Student: The target is an ester cyclase from Halobacteria: MVTIGDENKELVRRVNDGLNEQSREVFAALHADDVVVHDGSEEIRGIDAALEHESELWTAFPDIHHTLETVLADGDEVAYRFTATGTHEGPFHGVPPTGRAFEITGHGSVRIEDGELAEVWLDYDALGMLRQLGVVDSPSE

The starting nanobody is: QVQLQESGGGLVQAGGSLRLSCAASGNTFGLNVMGWYRQAPGKEREFVAAITRGGDTGYADSVKGRFTISRDNAKNTVYLQMNSLKPEDTAVYYCASILGTYWGQGTQVTVSS

This is the structural model for those sequences.
């Protein structure tokens, strides 16, 4: 027997697969047109802006990959822990490609409405990423 | 909901110095990594320097040893001390949140030979 929680977790896994395939079509099919993405303290509103954000990441890190580690569902919400990796091979926020790789962890949650992601919250180790890419120095160890 | 305002630009002779300031206002809680970019006419915007809230820094190779970024967290202000300026440093300098969406309006720096 398949539960609503199982279906919602599978939806998130399909979104993750689509991100790793860098598929604009899958992304658009699985997110609401008026999706809101909370990237830390910043908001990205609407499917077009969300796709542009992902496209910038795909350009900067052509091998970007997200691995879902823990996926939990409760009602219309799914929470997940992930690991992200990539190699800096394109321009990223005005920083020329460094050729360095990153590996960071993060967490997210989503609210699902009518079989689509309606709202997304992402918090990840952005400072660690910048340190690994050499944009800022690492603290003394 | 964050506003960034640059100041301190101007005309300076080659070999001279300028100090740029960037005051942040609004909901500044999430401004962990701040930095400077520059754009010369006809060129793409390029990274210059970044600083974390904890004071760790990074610089583009073209400015290492000549430019120093610093910040005063209590004033929500980031600074760029530019020494040994060259005509090639002529550009509009922008303060920005690194990896974020906030940008200042820019301040012109012109270095004459």
């Amino acid at each position: 027997m398949v539960t609503i929680g199982d279906e919602n977790k599978e939806l998130v896994r399909r979104v993750n697969d689509g991100l790793n395939e860098q598929s604009r079509e899958v992304f658009a099919a699985l997110h609401a047109d008026d999706v809101v993405v909370h990237d830390g303290s910043e908001e990205i509103r609407g499917i077009d802006a969300a796709l542009e954000h992902e496209s910038e990441l795909w350009t900067a890190f052509p091998d970007i990959h997200h691995t879902l580690e823990t996926v939990l569902a409760d009602g219309d919400e799914v929470a997940y822990r992930f690991t992200a990796t990539g190699t800096h091979e394109g321009p990223f926020h005005g920083v020329p490609p460094t050729g360095r790789a990153f590996e960071i962890t993060g967490h997210g949650s989503v609210r699902i409405e009518d079989g689509e992601l309606a709202e997304v919250w992402l918090d990840y180790d952005a400072l660690g990423m910048l340190r690994q890419l050499g944009v800022v120095d690492s603290p003394s160890e | 909901q964050v506003q960034l305002q640059e100041s301190g630009g101007g005309l300076v002779q080659a070999g001279g110095s300028l100090r740029l300031s960037c005051a942040a206002s609004g909901n500044t809680f999430g401004l962990n990594v701040m930095g400077w970019y520059r754009q010369a006419p006809g060129k793409e915007r390029e990274f210059v320097a970044a600083i974390t809230r904890g004071g760790d820094t990074g610089y583009a190779d073209s400015v290492k040893g000549r430019f120093t970024i610093s910040r005063d967290n209590a004033k929500n202000t980031v600074y760029l001390q530019m020494n040994s300026l060259k005509p090639e440093d002529t550009a509009v300098y922008y303060c920005a949140s690194i990896l974020g969406t906030y940008w200042g309006q820019g301040t012109q720096v012109t270095v004459s030979s």

Where do they meet?

Tutor: At a largely hydrophobic patch formed by the target's helical Ala126, Leu127 and Leu130 and its loops around Phe92 and Val135. Target Glu42 and Arg131 add charge. The nanobody uses all three CDR loops, plus framework Tyr37 and Phe47. Numbering is sequential along each chain, with no antibody scheme. The structures are models, and every effect on binding is predicted from them, not measured.

Student: What happens with binder Thr52 to Leu, Gly100 to Asp and Thr101 to Ile?

Tutor: Predicted affinity decreases. Originally, Thr52 rests against target Leu127 and Val136, and Thr101 hydrogen-bonds to target Glu42. Isoleucine lacks threonine's hydroxyl, which may matter, but the variant has no reliable pose to confirm this.

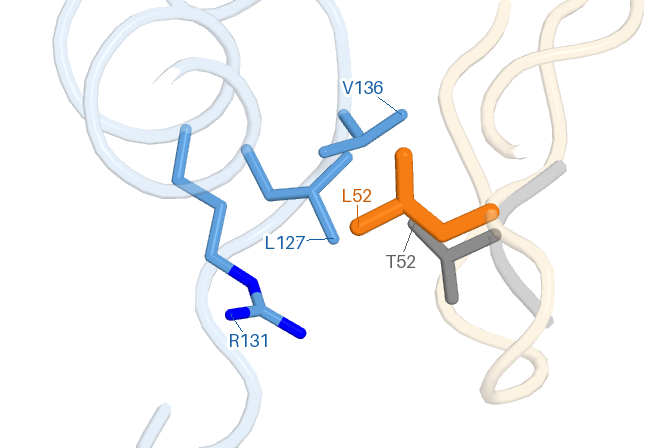
Binder Thr52 to Leu near target Leu127 and Val136, with the old side chain gray, the new orange and target residues blue. Each close-up shows one of several predicted models, with close polar atoms joined by dashes; the text goes by what most predictions agree on, which may be fewer bonds.

Student: And Leu31 to Ile with Val33 to Ile, in CDR1?

Tutor: Predicted affinity is essentially unchanged, so the start remains the running best. Ile31 only grazes target Ser41. Ile33 keeps valine's contact with target Leu130 and adds Leu127, but binder Thr52 and Ile98 lose their packing, perhaps cancelling the gain.

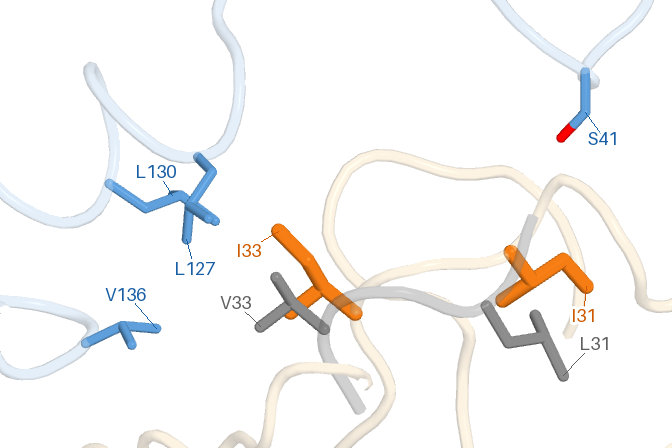
Val33 to Ile and Leu31 to Ile, with target Ser41, Leu127 and Leu130.

Student: What about Gly30 to His, Thr57 to Asn, Leu99 to His and Gly100 to His?

Tutor: These are predicted to destabilize the complex greatly, leaving no dependable pose. In the start, CDR3's Leu99 nestles among target Phe92, His93, Ala126 and Leu130. A more polar histidine may suit that pocket poorly, though no substitution is isolated.

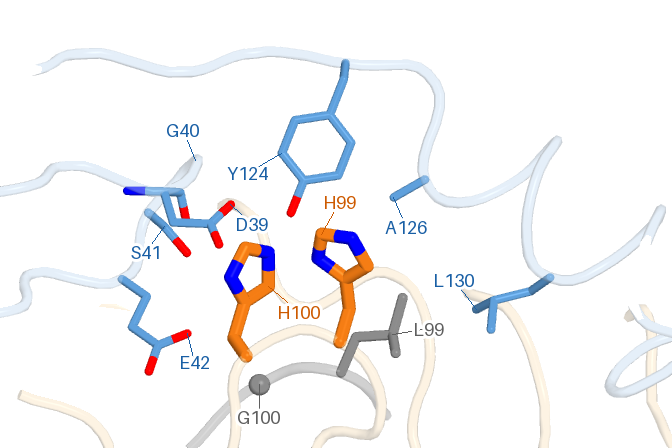
Leu99 to His and Gly100 to His, with target Glu42, Ala126 and Leu130.

Student: How do Gly58 to Ser, Ile98 to Arg and Leu99 to Met fare?

Tutor: Predicted affinity decreases sharply. Ile98 and Leu99 both lie against target Leu130 in the start. The new contacts are uncertain, but burying arginine's charge there could be costly.

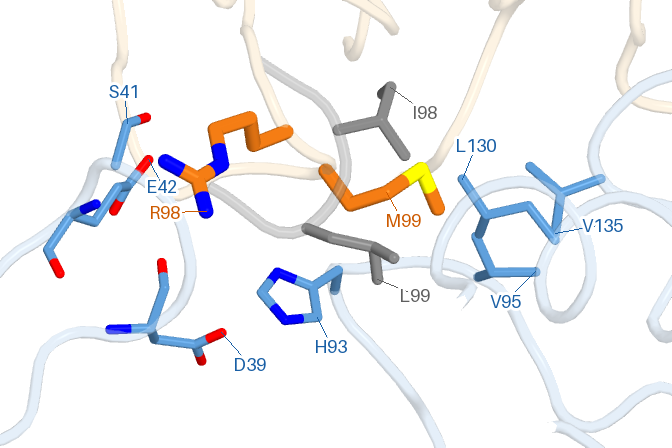
Leu99 to Met and Ile98 to Arg, overlaid on the earlier pose near target His93 and Leu130.

Student: And Gly30 to Arg with Leu99 to Asp?

Tutor: The pair is predicted to destabilize the complex, and its placement is unclear. Gly30 only brushes target Ser41 beforehand, so the likelier problem is a carboxylate in leucine's hydrophobic pocket.

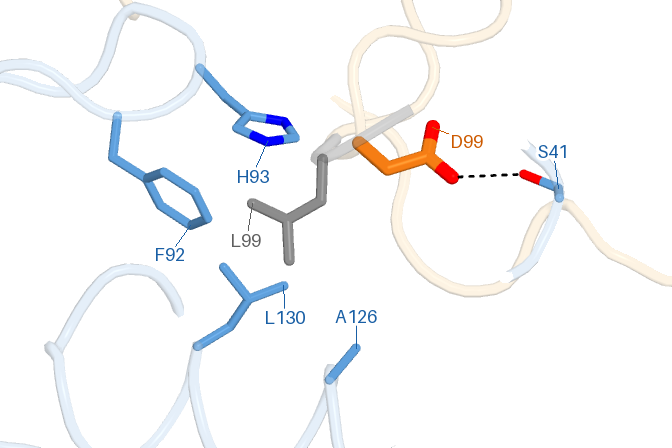
Leu99 to Asp, with target Phe92, His93 and Leu130.

Student: What of Thr52 to Ser, Leu99 to Val and Thr101 to Ile?

Tutor: Predicted affinity decreases, with no trustworthy pose. Shorter side chains at 52 and 99 may loosen packing against the target helix, while Ile101 cannot make threonine's side-chain hydrogen bond to target Glu42.

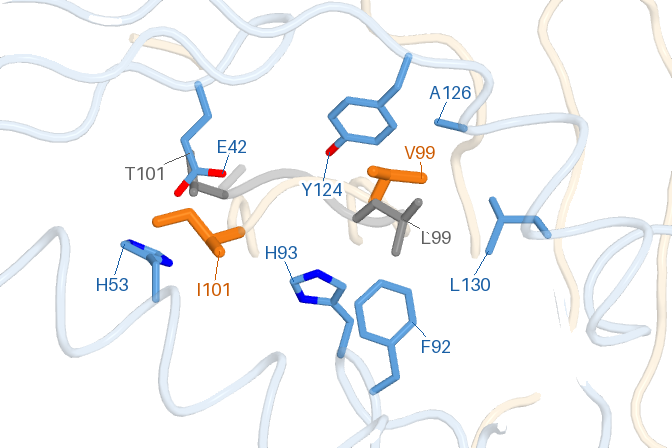
Leu99 to Val and Thr101 to Ile, with target Glu42, Phe92 and Leu130.

Student: And Val33 to His, Thr57 to Ala, Leu99 to Ala and Thr101 to Ser?

Tutor: There is a large decrease in predicted affinity. Val33 and Leu99 both cover target Leu130, and a polar ring and a methyl group probably replace them poorly, though the variant's geometry is unresolved.

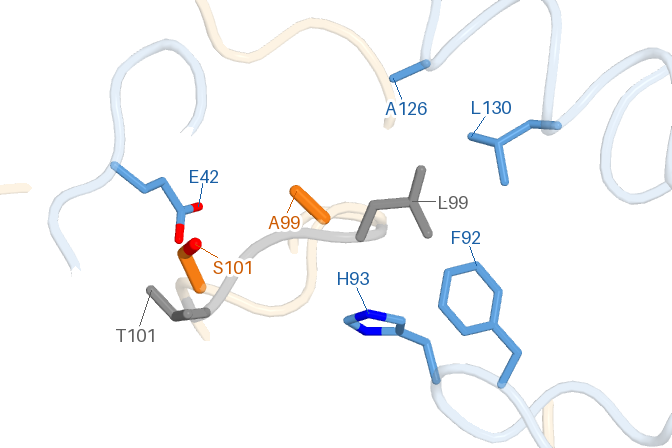
Leu99 to Ala and Thr101 to Ser, overlaid on the earlier pose near target Glu42, Phe92 and Leu130.

Student: What about Val33 to Ala, Leu99 to Phe and Thr101 to Ser?

Tutor: This variant is predicted to destabilize the complex severely, so the start is still the running best. Alanine may give up valine's packing on target Leu130, but without a reliable pose or separate substitutions, the cause stays open.

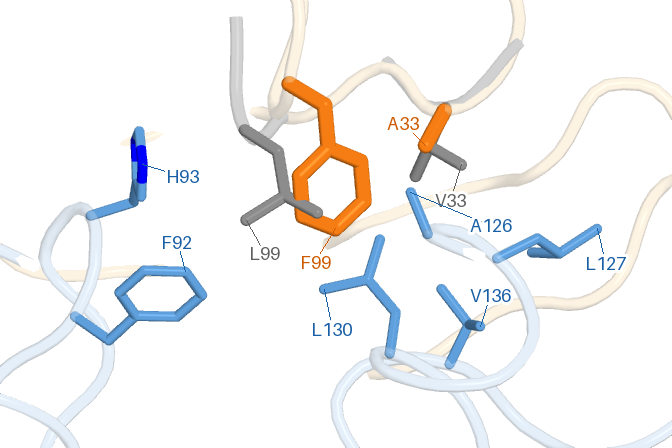
Leu99 to Phe and Val33 to Ala, overlaid on the earlier pose near target Phe92, Leu127 and Leu130.

Student: And Val33 to Tyr, Ala50 to Ile, Ile98 to Leu and Tyr102 to Leu?

Tutor: Predicted affinity increases, making this the running best. Where valine meets only target Leu130, Tyr33 also reaches Ala126 and Leu127 and hydrogen-bonds to the Leu127 backbone. Ile50, like alanine, touches the target lightly. Position 98 trades packing for a backbone hydrogen bond to target Glu42, and binder Gly30 gains one to target Ser41. Meanwhile, binder Leu102, Thr52 and Leu99 lose contact with target Glu42, Leu127 and His93, respectively. Tyrosine's reach plausibly helps, but all four substitutions share the credit.

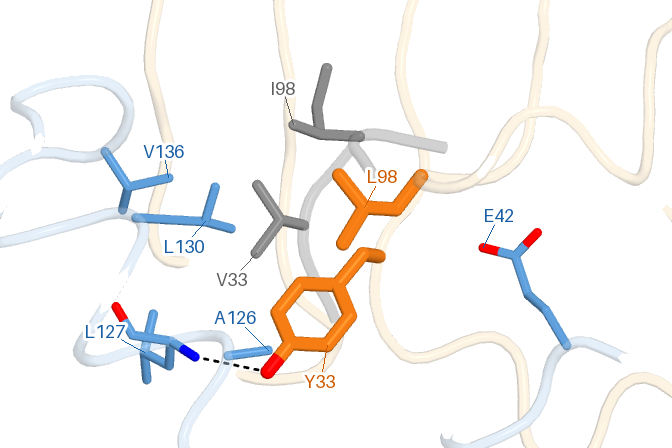
Val33 to Tyr and Ile98 to Leu, with target Glu42, Ala126, Leu127 and Leu130.

Student: How about Thr57 to Gln, Leu99 to Phe and Thr101 to Lys?

Tutor: They are predicted to stabilize the complex, and all are carried forward. In the preceding design's model, Leu99 lies by target Asp39, Glu42 and His53, whereas Phe99 sits against target Phe92, His93 and Leu130, natural company for an aromatic ring. Lys101 replaces hydrogen bonds to target Glu42 with a salt bridge to Glu56. Gln57 keeps the backbone pairing with target Asp137, and Leu98 gains a backbone hydrogen bond to target His93. Since Phe99 also appears in the much poorer Ala33 variant, its companions seem to matter.

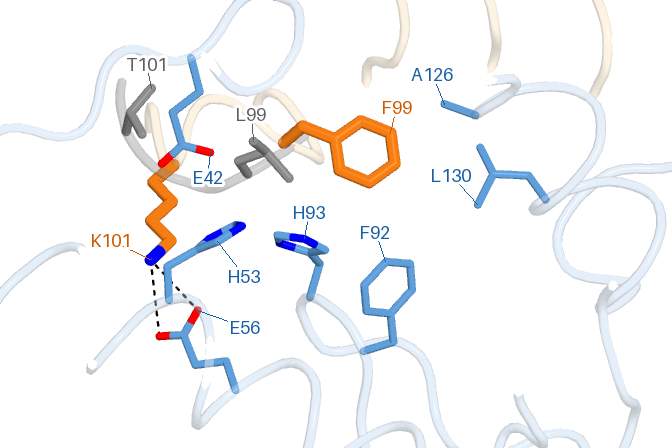
Leu99 to Phe and Thr101 to Lys, with target Glu56, Phe92, His93 and Leu130.

Student: And Leu98 to Val with Leu102 to Tyr?

Tutor: Predicted affinity increases, and this becomes the running best. Val98 retains the backbone bond to target His93 but loses leucine's packing, and neither residue at 102 makes steady contact. Lys101's salt bridge and some Tyr33 packing also disappear, so the contacts do not explain the gain.

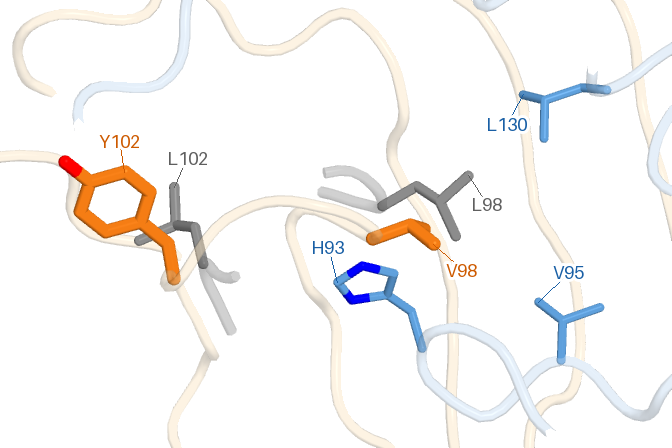
Leu98 to Val and Leu102 to Tyr, with target His93, Val95 and Leu130.

Student: What comes of Gly30 to Leu, Tyr33 to Gln, Asp56 to Tyr and Gly58 to Ser?

Tutor: A steep decrease in predicted affinity, with no credible pose. Tyrosine cannot reproduce Asp56's salt bridge to target Arg131, and glutamine lacks Tyr33's ring for covering target Leu130. Either loss could contribute, as could replacing the glycines.

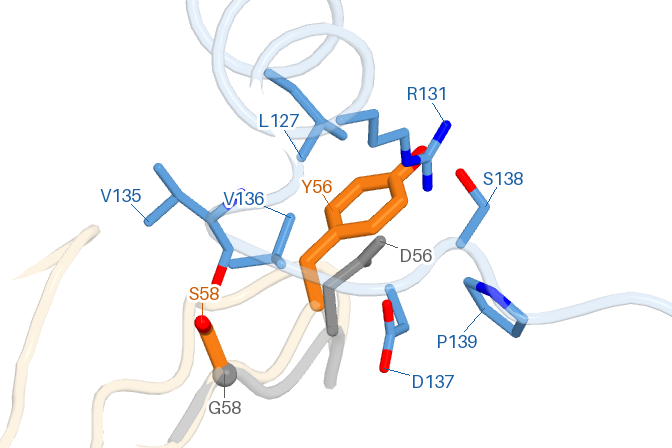
Asp56 to Tyr and Gly58 to Ser, overlaid on the earlier pose near target Arg131, Val135 and Val136.

Student: And Gly30 to Asp, Tyr33 to Val, Ile50 to Thr and Phe99 to Trp?

Tutor: Together they are predicted to destabilize the complex strongly. The new contacts are unknown, but valine cannot make tyrosine's side-chain hydrogen bond, threonine brings polarity where Ile50 meets target Val135, and tryptophan may overfill phenylalanine's pocket.

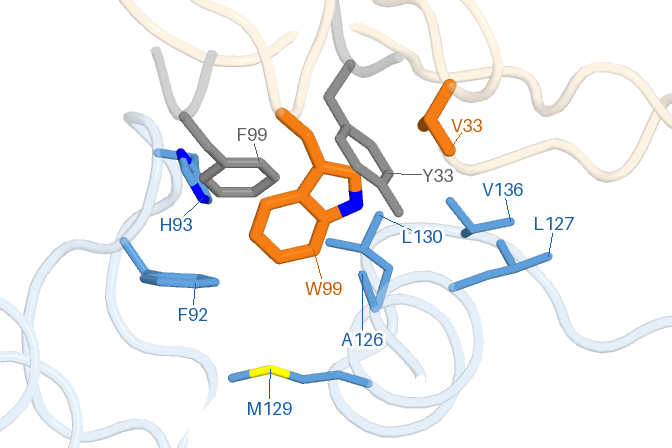
Phe99 to Trp and Tyr33 to Val, with target Phe92, His93, Leu127 and Leu130.

Student: What about Gln57 to Thr, Val98 to Ile and Phe99 to Leu?

Tutor: Predicted affinity decreases. Thr57 keeps the backbone pairing, but Ile98 loses the bond to target His93, and Leu99 touches target Phe92 and His93 without reaching Leu130. These losses may outweigh the packing that binder Tyr33 and Thr52 regain.

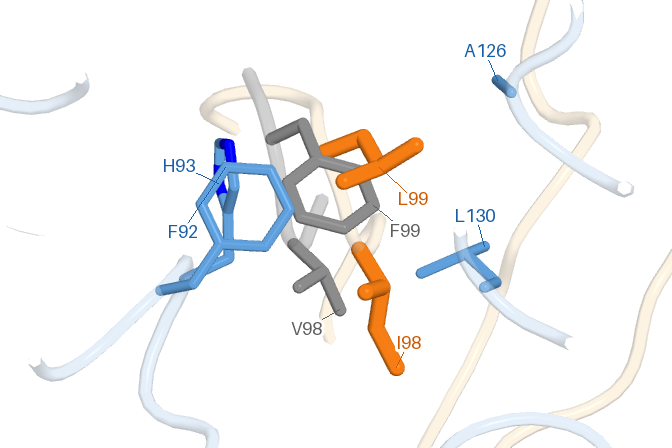
Phe99 to Leu and Val98 to Ile, with target Phe92, His93 and Leu130.

Student: And Gly30 to Val, Gly58 to Ala and Phe99 to Tyr?

Tutor: Predicted affinity decreases greatly, and the binder cannot be placed reliably. Tyrosine could bury a hydroxyl where Phe99 meets target Phe92 and Leu130. Alternatively, added side chains may disturb Gly30's backbone bond to target Ser41 or crowd target Val135 and Val136 beside position 58.

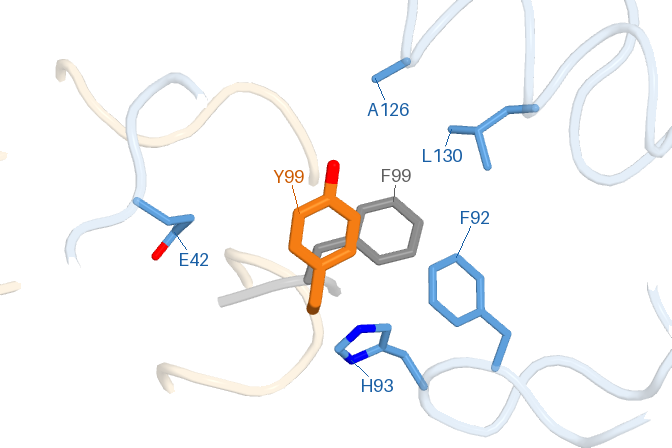
Phe99 to Tyr, overlaid on the earlier pose near target Phe92, His93 and Leu130.

Student: Which design is best overall?

Tutor: The one that differs from the start by Tyr33, Ile50, Gln57, Val98, Phe99 and Lys101. Its predicted affinity is far higher, and its interface is confidently modelled. Its sequence is: QVQLQESGGGLVQAGGSLRLSCAASGNTFGLNYMGWYRQAPGKEREFVAIITRGGDQGYADSVKGRFTISRDNAKNTVYLQMNSLKPEDTAVYYCASVFGKYWGQGTQVTVSS

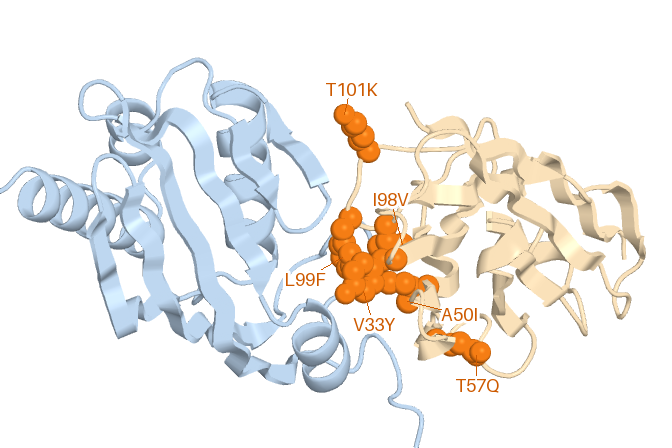
The whole final complex, with the target pale blue, the binder pale orange and side chains that differ from the start as orange spheres.

Student: So what does this target want from a binder?

Tutor: The predictions favor aromatic rings around target Leu130: binder Tyr33, which also hydrogen-bonds to the helix backbone, and Phe99, against target Phe92 and His93. Hydrophobic Phe47 and Ile50 cover target Val95, Pro96 and Val135, while acidic Asp56 pairs with target Arg131. Binder Tyr37 bonds to the backbone of target His93. Binder positions 30, 57 and 98 hydrogen-bond through their own backbones, so their side-chain needs are less clear.

The predictions disfavor variants with polar, charged, small or oversized residues at 99, arginine at 98, or replacements for Gly30 and Gly58. Those substitutions always come with others, so each is a caution rather than a rule.